# Nanobody mutations against a phage protein

Target, a phage protein or one domain of it: MAKRKYKSDKFQVRRINREWWVLEKDLESNCYLKHEQVATKTLANNYADDYIEQYYMNLYIQEQLKKPETV

Starting nanobody (VHH), numbered sequentially like the target: QVQLVESGGGLVQAGGSLRLSCAVSGRTSSIAIMGWFRQAPGKEREFVAGIVWGSGTTYVADSAKGRFTISRDNAKNSVYLQMDSLKPEDTALYYCAALVRRSDSYYSYDDTDDYWGQGTQVTVSS

Co-folded model of the target and the binder:
């Protein structure tokens, strides 16, 4: 009974045609698109957490580089 | 309330090594990301290395790959930057940064605060 480590709507796990999929939210359409087929629900949840980590690390870096110089 | 305390900076010869440390104190139960940034005089601030706290996944800037290693100590809420094969162009003020979740839950990345240390100077002479 694996559960997601991170809350985010950026990546979701869904069963489609009896297969487990990681879905990524498309920024233009705001719909979830198939990203990766995974063998089990547990693996799908782990992959989704990994994609969320990567997404937020990239956002964090970009946001910190935009800030004005601090004291 | 969170404080970051950097240490380990100093003067070193080109080709030498330094190890920077950053300890997080205060309310630290929900660290999400920690990392190192640097800024040299007259230059834009740049990302050096980062680590996702929960997974330990690391990210290192292209300019530092193969030379710098980021690691963590979960028990001490600390992160380290091992800098090897130092070059004069690595001279900069190095800042530790942390992204901390406002809740104690690992499930919420969207509700976070960021914190910065005051920086530690690294000077590499030729």
């Amino acid at each position: 009974m694996a559960k997601r480590k991170y809350k985010s709507d950026k990546f979701q796990v869904r069963r489609i045609n009896r297969e487990w999929w990681v879905l990524e939210k498309d920024l233009e359409s705001n719909c979830y698109l198939k990203h990766e087929q995974v063998a089990t629900k547990t693996l799908a949840n782990n992959y989704a957490d990994d994609y969320i980590e990567q997404y937020y690390m990239n956002l964090y870096i970009q946001e910190q580089l935009k800030k004005p110089e601090t004291v | 309330q969170v404080q970051l305390v950097e240490s380990g900076g100093g003067l070193v010869q080109a080709g030498g090594s330094l190890r920077l440390s950053c300890a997080v104190s205060g309310r630290t139960s929900s660290i999400a990301i920690m990392g190192w940034f640097r800024q040299a005089p007259g230059k834009e601030r740049e990302f050096v290395a980062g680590i996702v706290w929960g997974s330990g996944t690391t990210y290192v800037a292209d300019s530092a790959k193969g030379r710098f290693t980021i690691s963590r100590d979960n028990a001490k809420n600390s992160v380290y930057l091992q800098m090897d094969s130092l070059k004069p162009e690595d001279t900069a003020l190095y800042y530790c940064a942390a992204l901390v979740r406002r809740s104690d839950s690992y499930y919420s990345y969207d509700d976070t605060d960021d914190y910065w240390g005051q920086g530690t100077q690294v000077t590499v002479s030729s």

Every structure and binding effect here comes from computation, not experiment.

## Design 1: Gly50Asp and Ser55Arg

Both mutations lie in CDR2 of the starting binder, whose pose is too uncertain to assign contacts. The binder with this pair is predicted to underperform its parent. It also lacks a reliable pose, leaving the cause unclear, and both mutations are dropped.

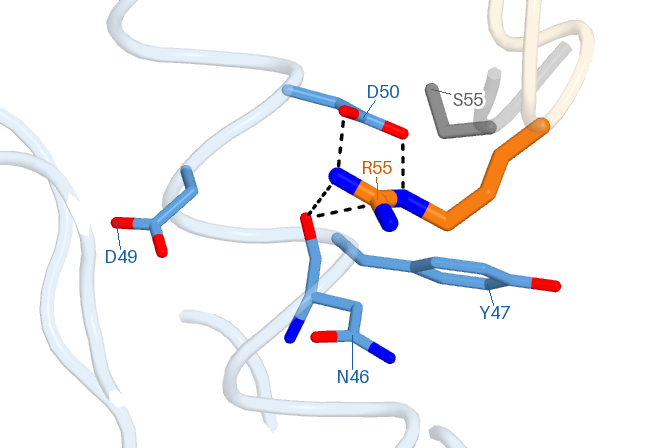
Ser55Arg near target Asn46, Tyr47, Asp49 and Asp50, with the old binder overlaid on the new pose (old side chain gray, new orange, target blue). Only one of the repeated predictions is pictured each time, with dashes for its possible hydrogen bonds; the text follows the consensus of the predictions, so the two can differ.

## Design 2: Tyr107Asn

Binder Tyr107, in CDR3, has no assignable contacts either. The predicted binding outlook for Tyr107Asn is positive. A pose emerges in which Asn107 makes a backbone-to-backbone hydrogen bond with target Lys7. The smaller side chain may let CDR3 approach this target loop. This becomes the parent.

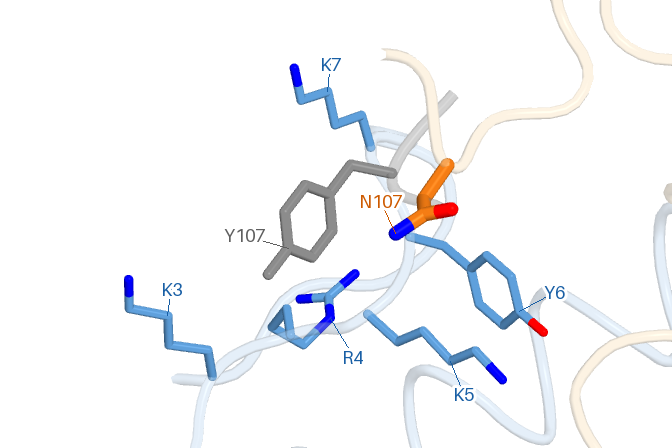
Tyr107Asn beside target Lys3, Arg4, Lys5, Tyr6 and Lys7.

## Design 3: Ser55Glu and Leu99Val

Binder Ser55 hydrogen-bonds to target Glu53, while Leu99 in CDR3 rests against target Tyr60. With both mutations applied, binding is expected to weaken greatly. The pose becomes uncertain. Glutamate could repel Glu53, and valine could fall short of Tyr60, but the effects cannot be separated. Neither is kept.

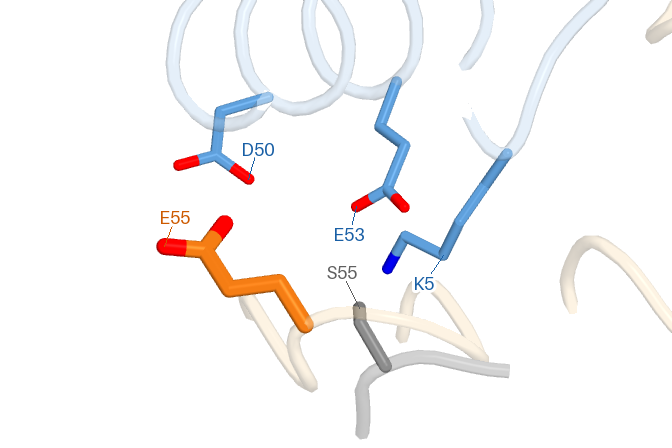
Ser55Glu with target Lys5, Asp50 and Glu53.

## Design 4: Ile33Phe and Tyr59Arg

Binder Ile33 in CDR1 contacts target Met57 and Tyr60, and Tyr59 in CDR2 lies against target Gln54 and Met57. Carrying both mutations, the binder has poorer predicted binding than the parent. No dependable pose remains. Added bulk or charge may disturb the packing around helical Met57. The parent stands.

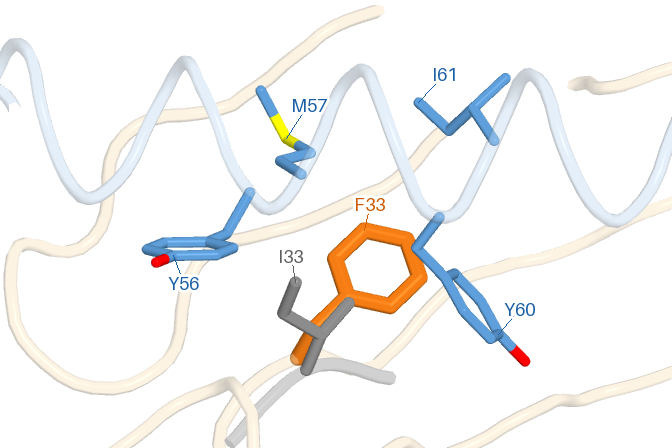
Ile33Phe with target Tyr56, Met57, Tyr60 and Ile61.

## Design 5: Asp110Arg

Binder Asp110 in CDR3 only grazes target Tyr56. The binder with Asp110Arg is predicted to fall behind the parent. Its placement is unresolved, and the slight original contact explains little, though a positive charge may be unwelcome near target Lys7. Asp110 stays.

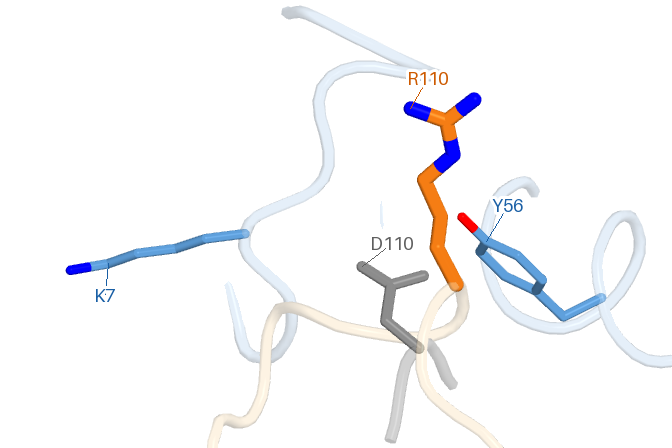
Asp110Arg with target Lys7 and Tyr56.

## Design 6: Ala98Phe and Ser108Asp

In CDR3, binder Ala98 brushes target Tyr60 and Ser108 brushes target Lys7. The computed binding outlook for this pair is negative. The model cannot place the binder reliably. Phenylalanine may crowd Tyr60, but neither mutation is tested alone. Both are discarded.

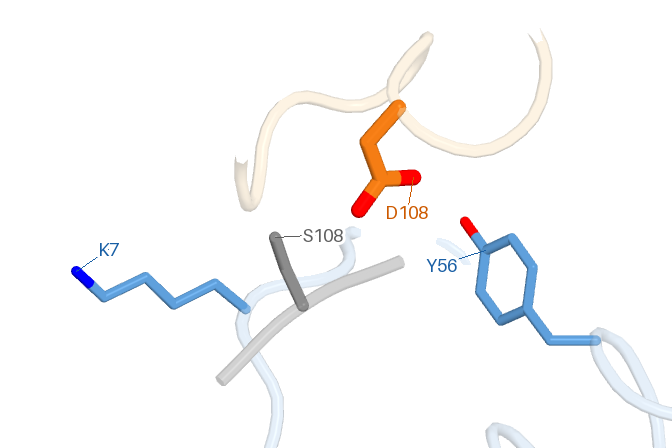
Ser108Asp near target Lys7 and Tyr56, with the variant overlaid on the earlier design's pose.

## Design 7: Val52Trp and Ser55Tyr

Both CDR2 residues meet target Glu53, Val52 by packing and Ser55 by a hydrogen bond. When these mutations are applied, predicted binding strengthens.

Trp52 packs against target Tyr6, Glu53 and Tyr56 and hydrogen-bonds to the Glu53 backbone, while Tyr55 covers target Lys5 and Tyr6. Binder Thr57 gains packing on Glu53, Tyr59 a hydrogen bond to the target's Gln54 backbone, and Asp104 a salt bridge with target Lys7. Binder Tyr109 leaves Tyr56. Together, the larger rings seem to span the target's loop and helix. The pair enters the parent.

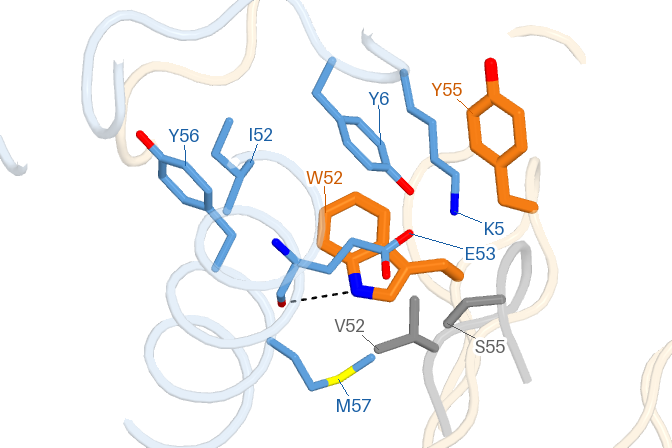
Val52Trp and Ser55Tyr with target Lys5, Tyr6, Ile52, Glu53, Tyr56 and Met57.

## Design 8: Trp52Leu and Tyr55Ser

Binder Trp52 reaches target Tyr6, Glu53 and Tyr56, and Tyr55 reaches target Lys5 and Tyr6. Carrying leucine and serine instead, the binder is severely impaired in predicted binding. It has no credible pose, plausibly because the smaller side chains cannot link loop and helix. Both rings stay.

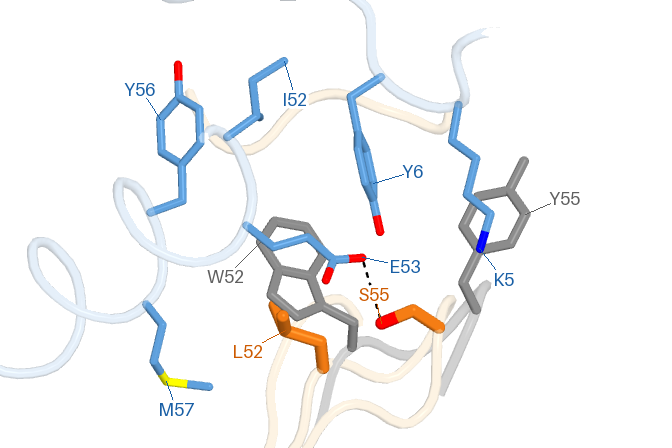
Trp52Leu and Tyr55Ser with target Lys5, Tyr6, Ile52, Glu53, Tyr56 and Met57.

## Design 9: Gly50Asp

Binder Gly50, in CDR2, makes only glancing contact with target Met57. The binder with Gly50Asp alone is predicted to underperform the parent by a wide margin. The pose is no longer defined. Glycine probably leaves room for Met57, whereas aspartate pushes a charge against a nonpolar surface. Gly50 remains.

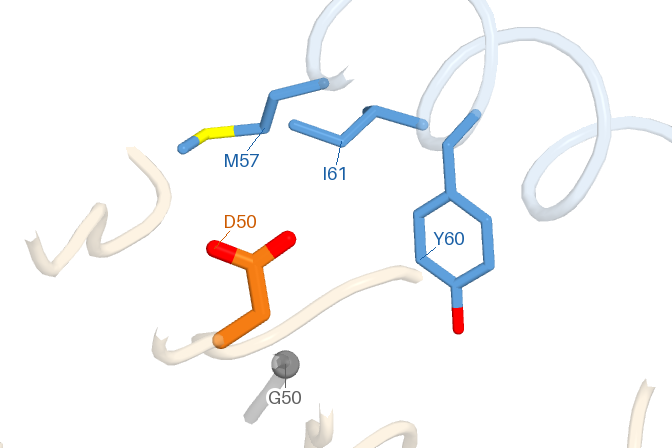
Gly50Asp with target Met57, Tyr60 and Ile61.

## Design 10: Ile33Leu and Leu99Phe

Binder Ile33 and Leu99 both press on target Tyr60, and Ile33 also meets target Met57. The predicted binding outlook is strongly negative. No trustworthy pose is found. Both replacements are hydrophobic, suggesting that shape matters at one or both positions. The parent is unchanged.

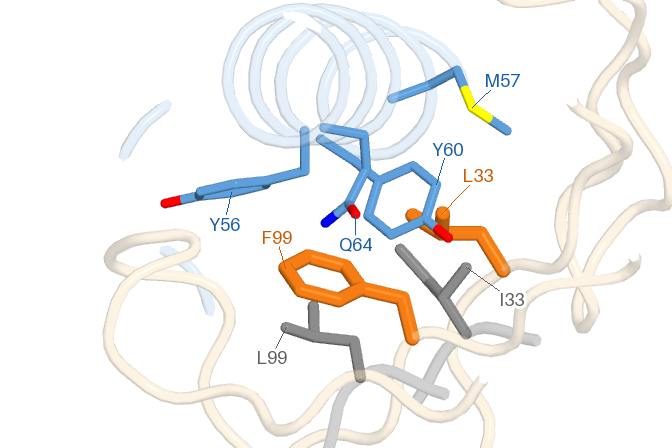
Ile33Leu and Leu99Phe with target Tyr56, Met57, Tyr60 and Gln64.

## Design 11: Tyr59Phe

Binder Tyr59 packs against target Gln54 and Met57 and hydrogen-bonds to the Gln54 backbone. When Tyr59Phe is applied, binding is predicted to strengthen greatly.

Phe59 keeps the packing without the hydrogen bond. In CDR3, Tyr106 gives up packing on target Tyr6 and a backbone bond with Lys7, instead lying against Lys7 and Ser8 and bonding to the Ser8 backbone. Binder Asp104 loses its salt bridge. The hydroxyl may have cost more to bury than its bond repaid, though the contacts do not fully explain the gain. This becomes the parent.

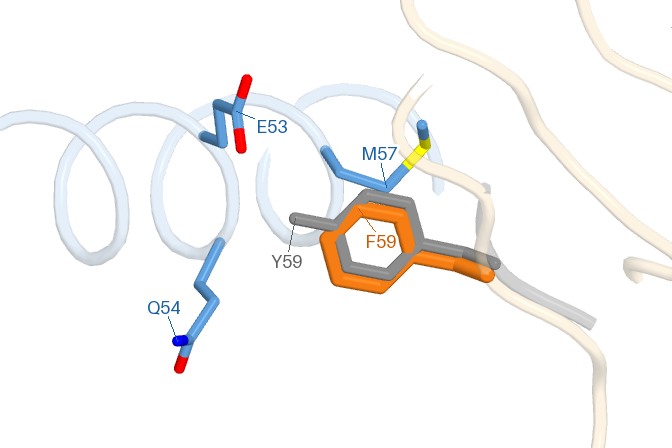
Tyr59Phe with target Glu53, Gln54 and Met57.

## Design 12: Trp52Arg

Binder Trp52 nestles among target Tyr6, Glu53 and Tyr56, bonding to the Glu53 backbone. Carrying Trp52Arg, the binder has far poorer predicted binding than the parent. The pose becomes unreliable. Although arginine could pair with Glu53, it probably cannot replace the broad indole surface. Trp52 is retained.

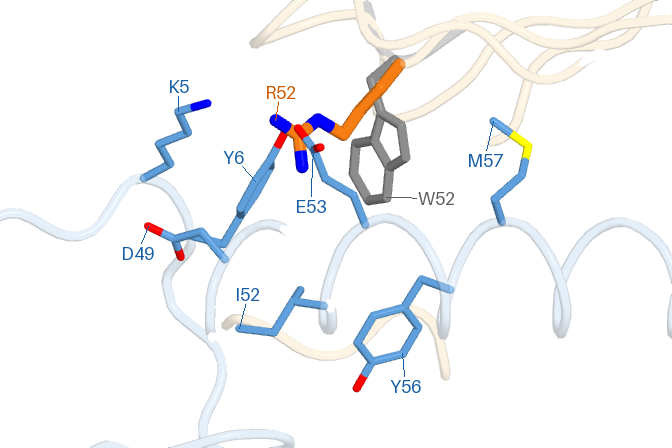
Trp52Arg near target Lys5, Tyr6, Asp49, Ile52, Glu53, Tyr56 and Met57, with the variant overlaid on the earlier design's pose.

## Design 13: Phe59Tyr and Ala98Ile

Binder Phe59 rests on target Gln54 and Met57, and Ala98 skims target Tyr60. The binder with both mutations is predicted to trail the parent badly.

Tyr59 restores the Gln54 backbone bond, and Ile98 still only skims Tyr60. Binder Ile33 and Leu99 reach target Tyr56, and Gln39 bonds to target Glu69. However, binder Thr57 loses its packing on Glu53, and Tyr106 its Lys7 packing and Ser8 bond. Design 11 points to the restored hydroxyl as a cause, though Ile98 may contribute. Neither is kept.

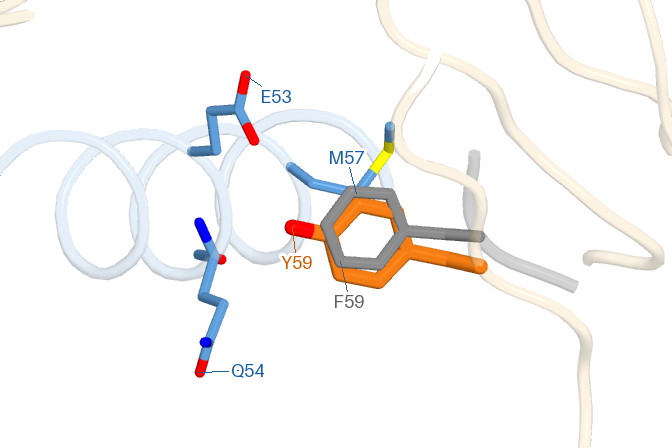
Phe59Tyr with target Glu53, Gln54 and Met57.

## Design 14: Asp110Pro

In this parent, binder Asp110 packs against and hydrogen-bonds to target Tyr56. The modelled binding outlook for Asp110Pro is negative.

Pro110 makes no lasting target contact. Binder Arg45 loses its bond to the target's Gln64 backbone, and Tyr106 trades its Lys7 packing and Ser8 bond for a backbone bond with Lys7. Binder Tyr109 picks up target Leu59. Like arginine, proline lacks the carboxylate that likely suits the Tyr56 hydroxyl. Asp110 stays.

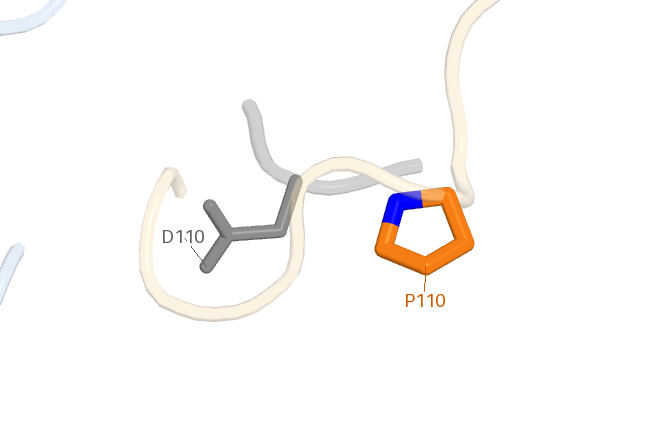
Asp110Pro, with the old binder overlaid on the new pose and no target residue close enough to draw.

## Design 15: Asn107Lys

Binder Asn107 bonds backbone-to-backbone with target Lys7 and hydrogen-bonds to both backbone and side chain of target Asp9. When Asn107Lys is applied, binding is expected to weaken.

Lys107 merely packs against Lys7, and neighboring Tyr106 loses its hold on Lys7 and Ser8. A compact amide appears to fit this loop better than lysine or the original tyrosine. Asn107 remains.

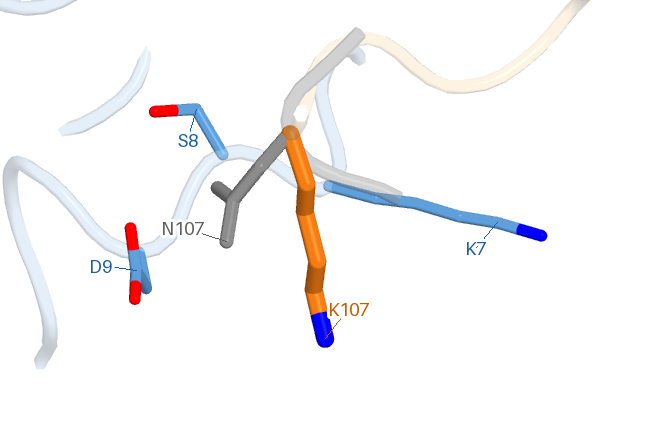
Asn107Lys with target Lys7, Ser8 and Asp9.

## Design 16: Tyr106Phe

Binder Tyr106 lies along target Lys7, Ser8 and Asp9, hydrogen-bonding to the Ser8 backbone. Carrying Tyr106Phe, the binder is impaired in predicted binding relative to the parent.

Phe106 packs on target Tyr56, and its backbone bonds to Lys7, Ser8 and Tyr56. Binder Asn107 loses its bonds to the Lys7 backbone and Asp9 side chain, and Tyr109 leaves target Tyr6. This hydroxyl, unlike that of Tyr59, seems useful, perhaps by holding CDR3 in register. The mutation is dropped.

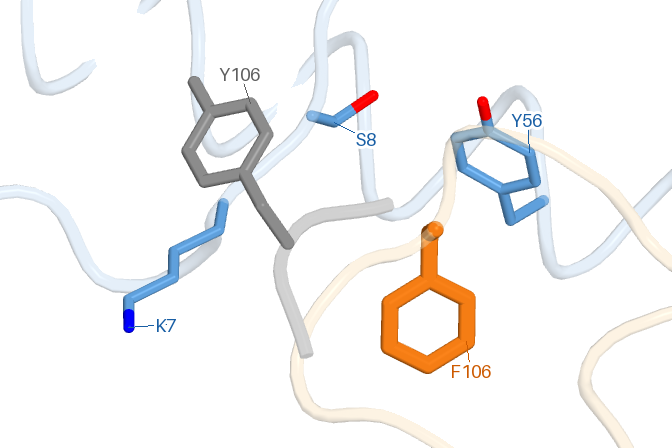
Tyr106Phe near target Lys7, Ser8 and Tyr56, with the old binder overlaid on the new pose.

## The resulting nanobody

Design 11 is the best overall, combining Val52Trp, Ser55Tyr, Tyr59Phe and Tyr107Asn. Its predicted binding far exceeds that of the starting binder, with moderate confidence in the modelled interface.

Final sequence: QVQLVESGGGLVQAGGSLRLSCAVSGRTSSIAIMGWFRQAPGKEREFVAGIWWGYGTTFVADSAKGRFTISRDNAKNSVYLQMDSLKPEDTALYYCAALVRRSDSYNSYDDTDDYWGQGTQVTVSS

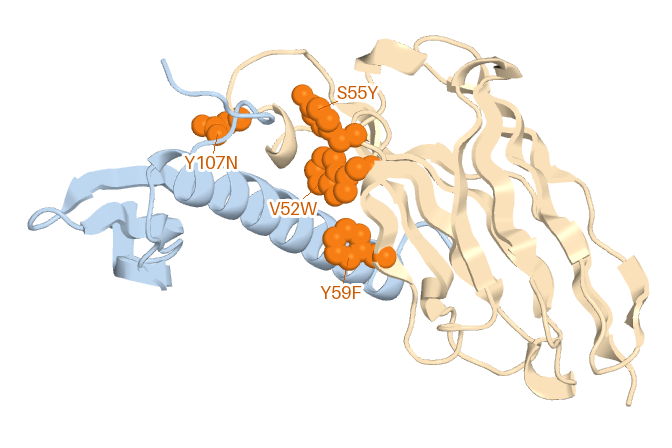
The final complex, with the target pale blue, the binder pale orange and side chains that differ from the start as orange spheres.

## What this target wants

The predictions favor a binder that grips both the target's helical face and its Lys5–Asp9 loop. The aromatic pair Trp52 and Tyr55 links the two. Around target Met57 and Tyr60, the models favor closely fitted nonpolar residues: Ile33, Phe59 and Leu99, with Gly50 leaving room. Framework Phe37, Arg45, Phe47 and Trp116, all untested, cover target Tyr60, Ile61, Gln64 and Leu65, while binder Asp114 pairs with target Lys67.

In CDR3, the predictions favor hydrogen-bonding side chains: Tyr106 and compact Asn107 at the target loop, and Asp110 at target Tyr56. They disfavor aspartate at binder position 50, arginine at 52, a hydroxyl on the ring at 59, loss of the hydroxyl at 106, long or bulky residues at 107, and arginine or proline at 110. Changes at 33, 98 and 99 also fare poorly, though each is tested only alongside another mutation.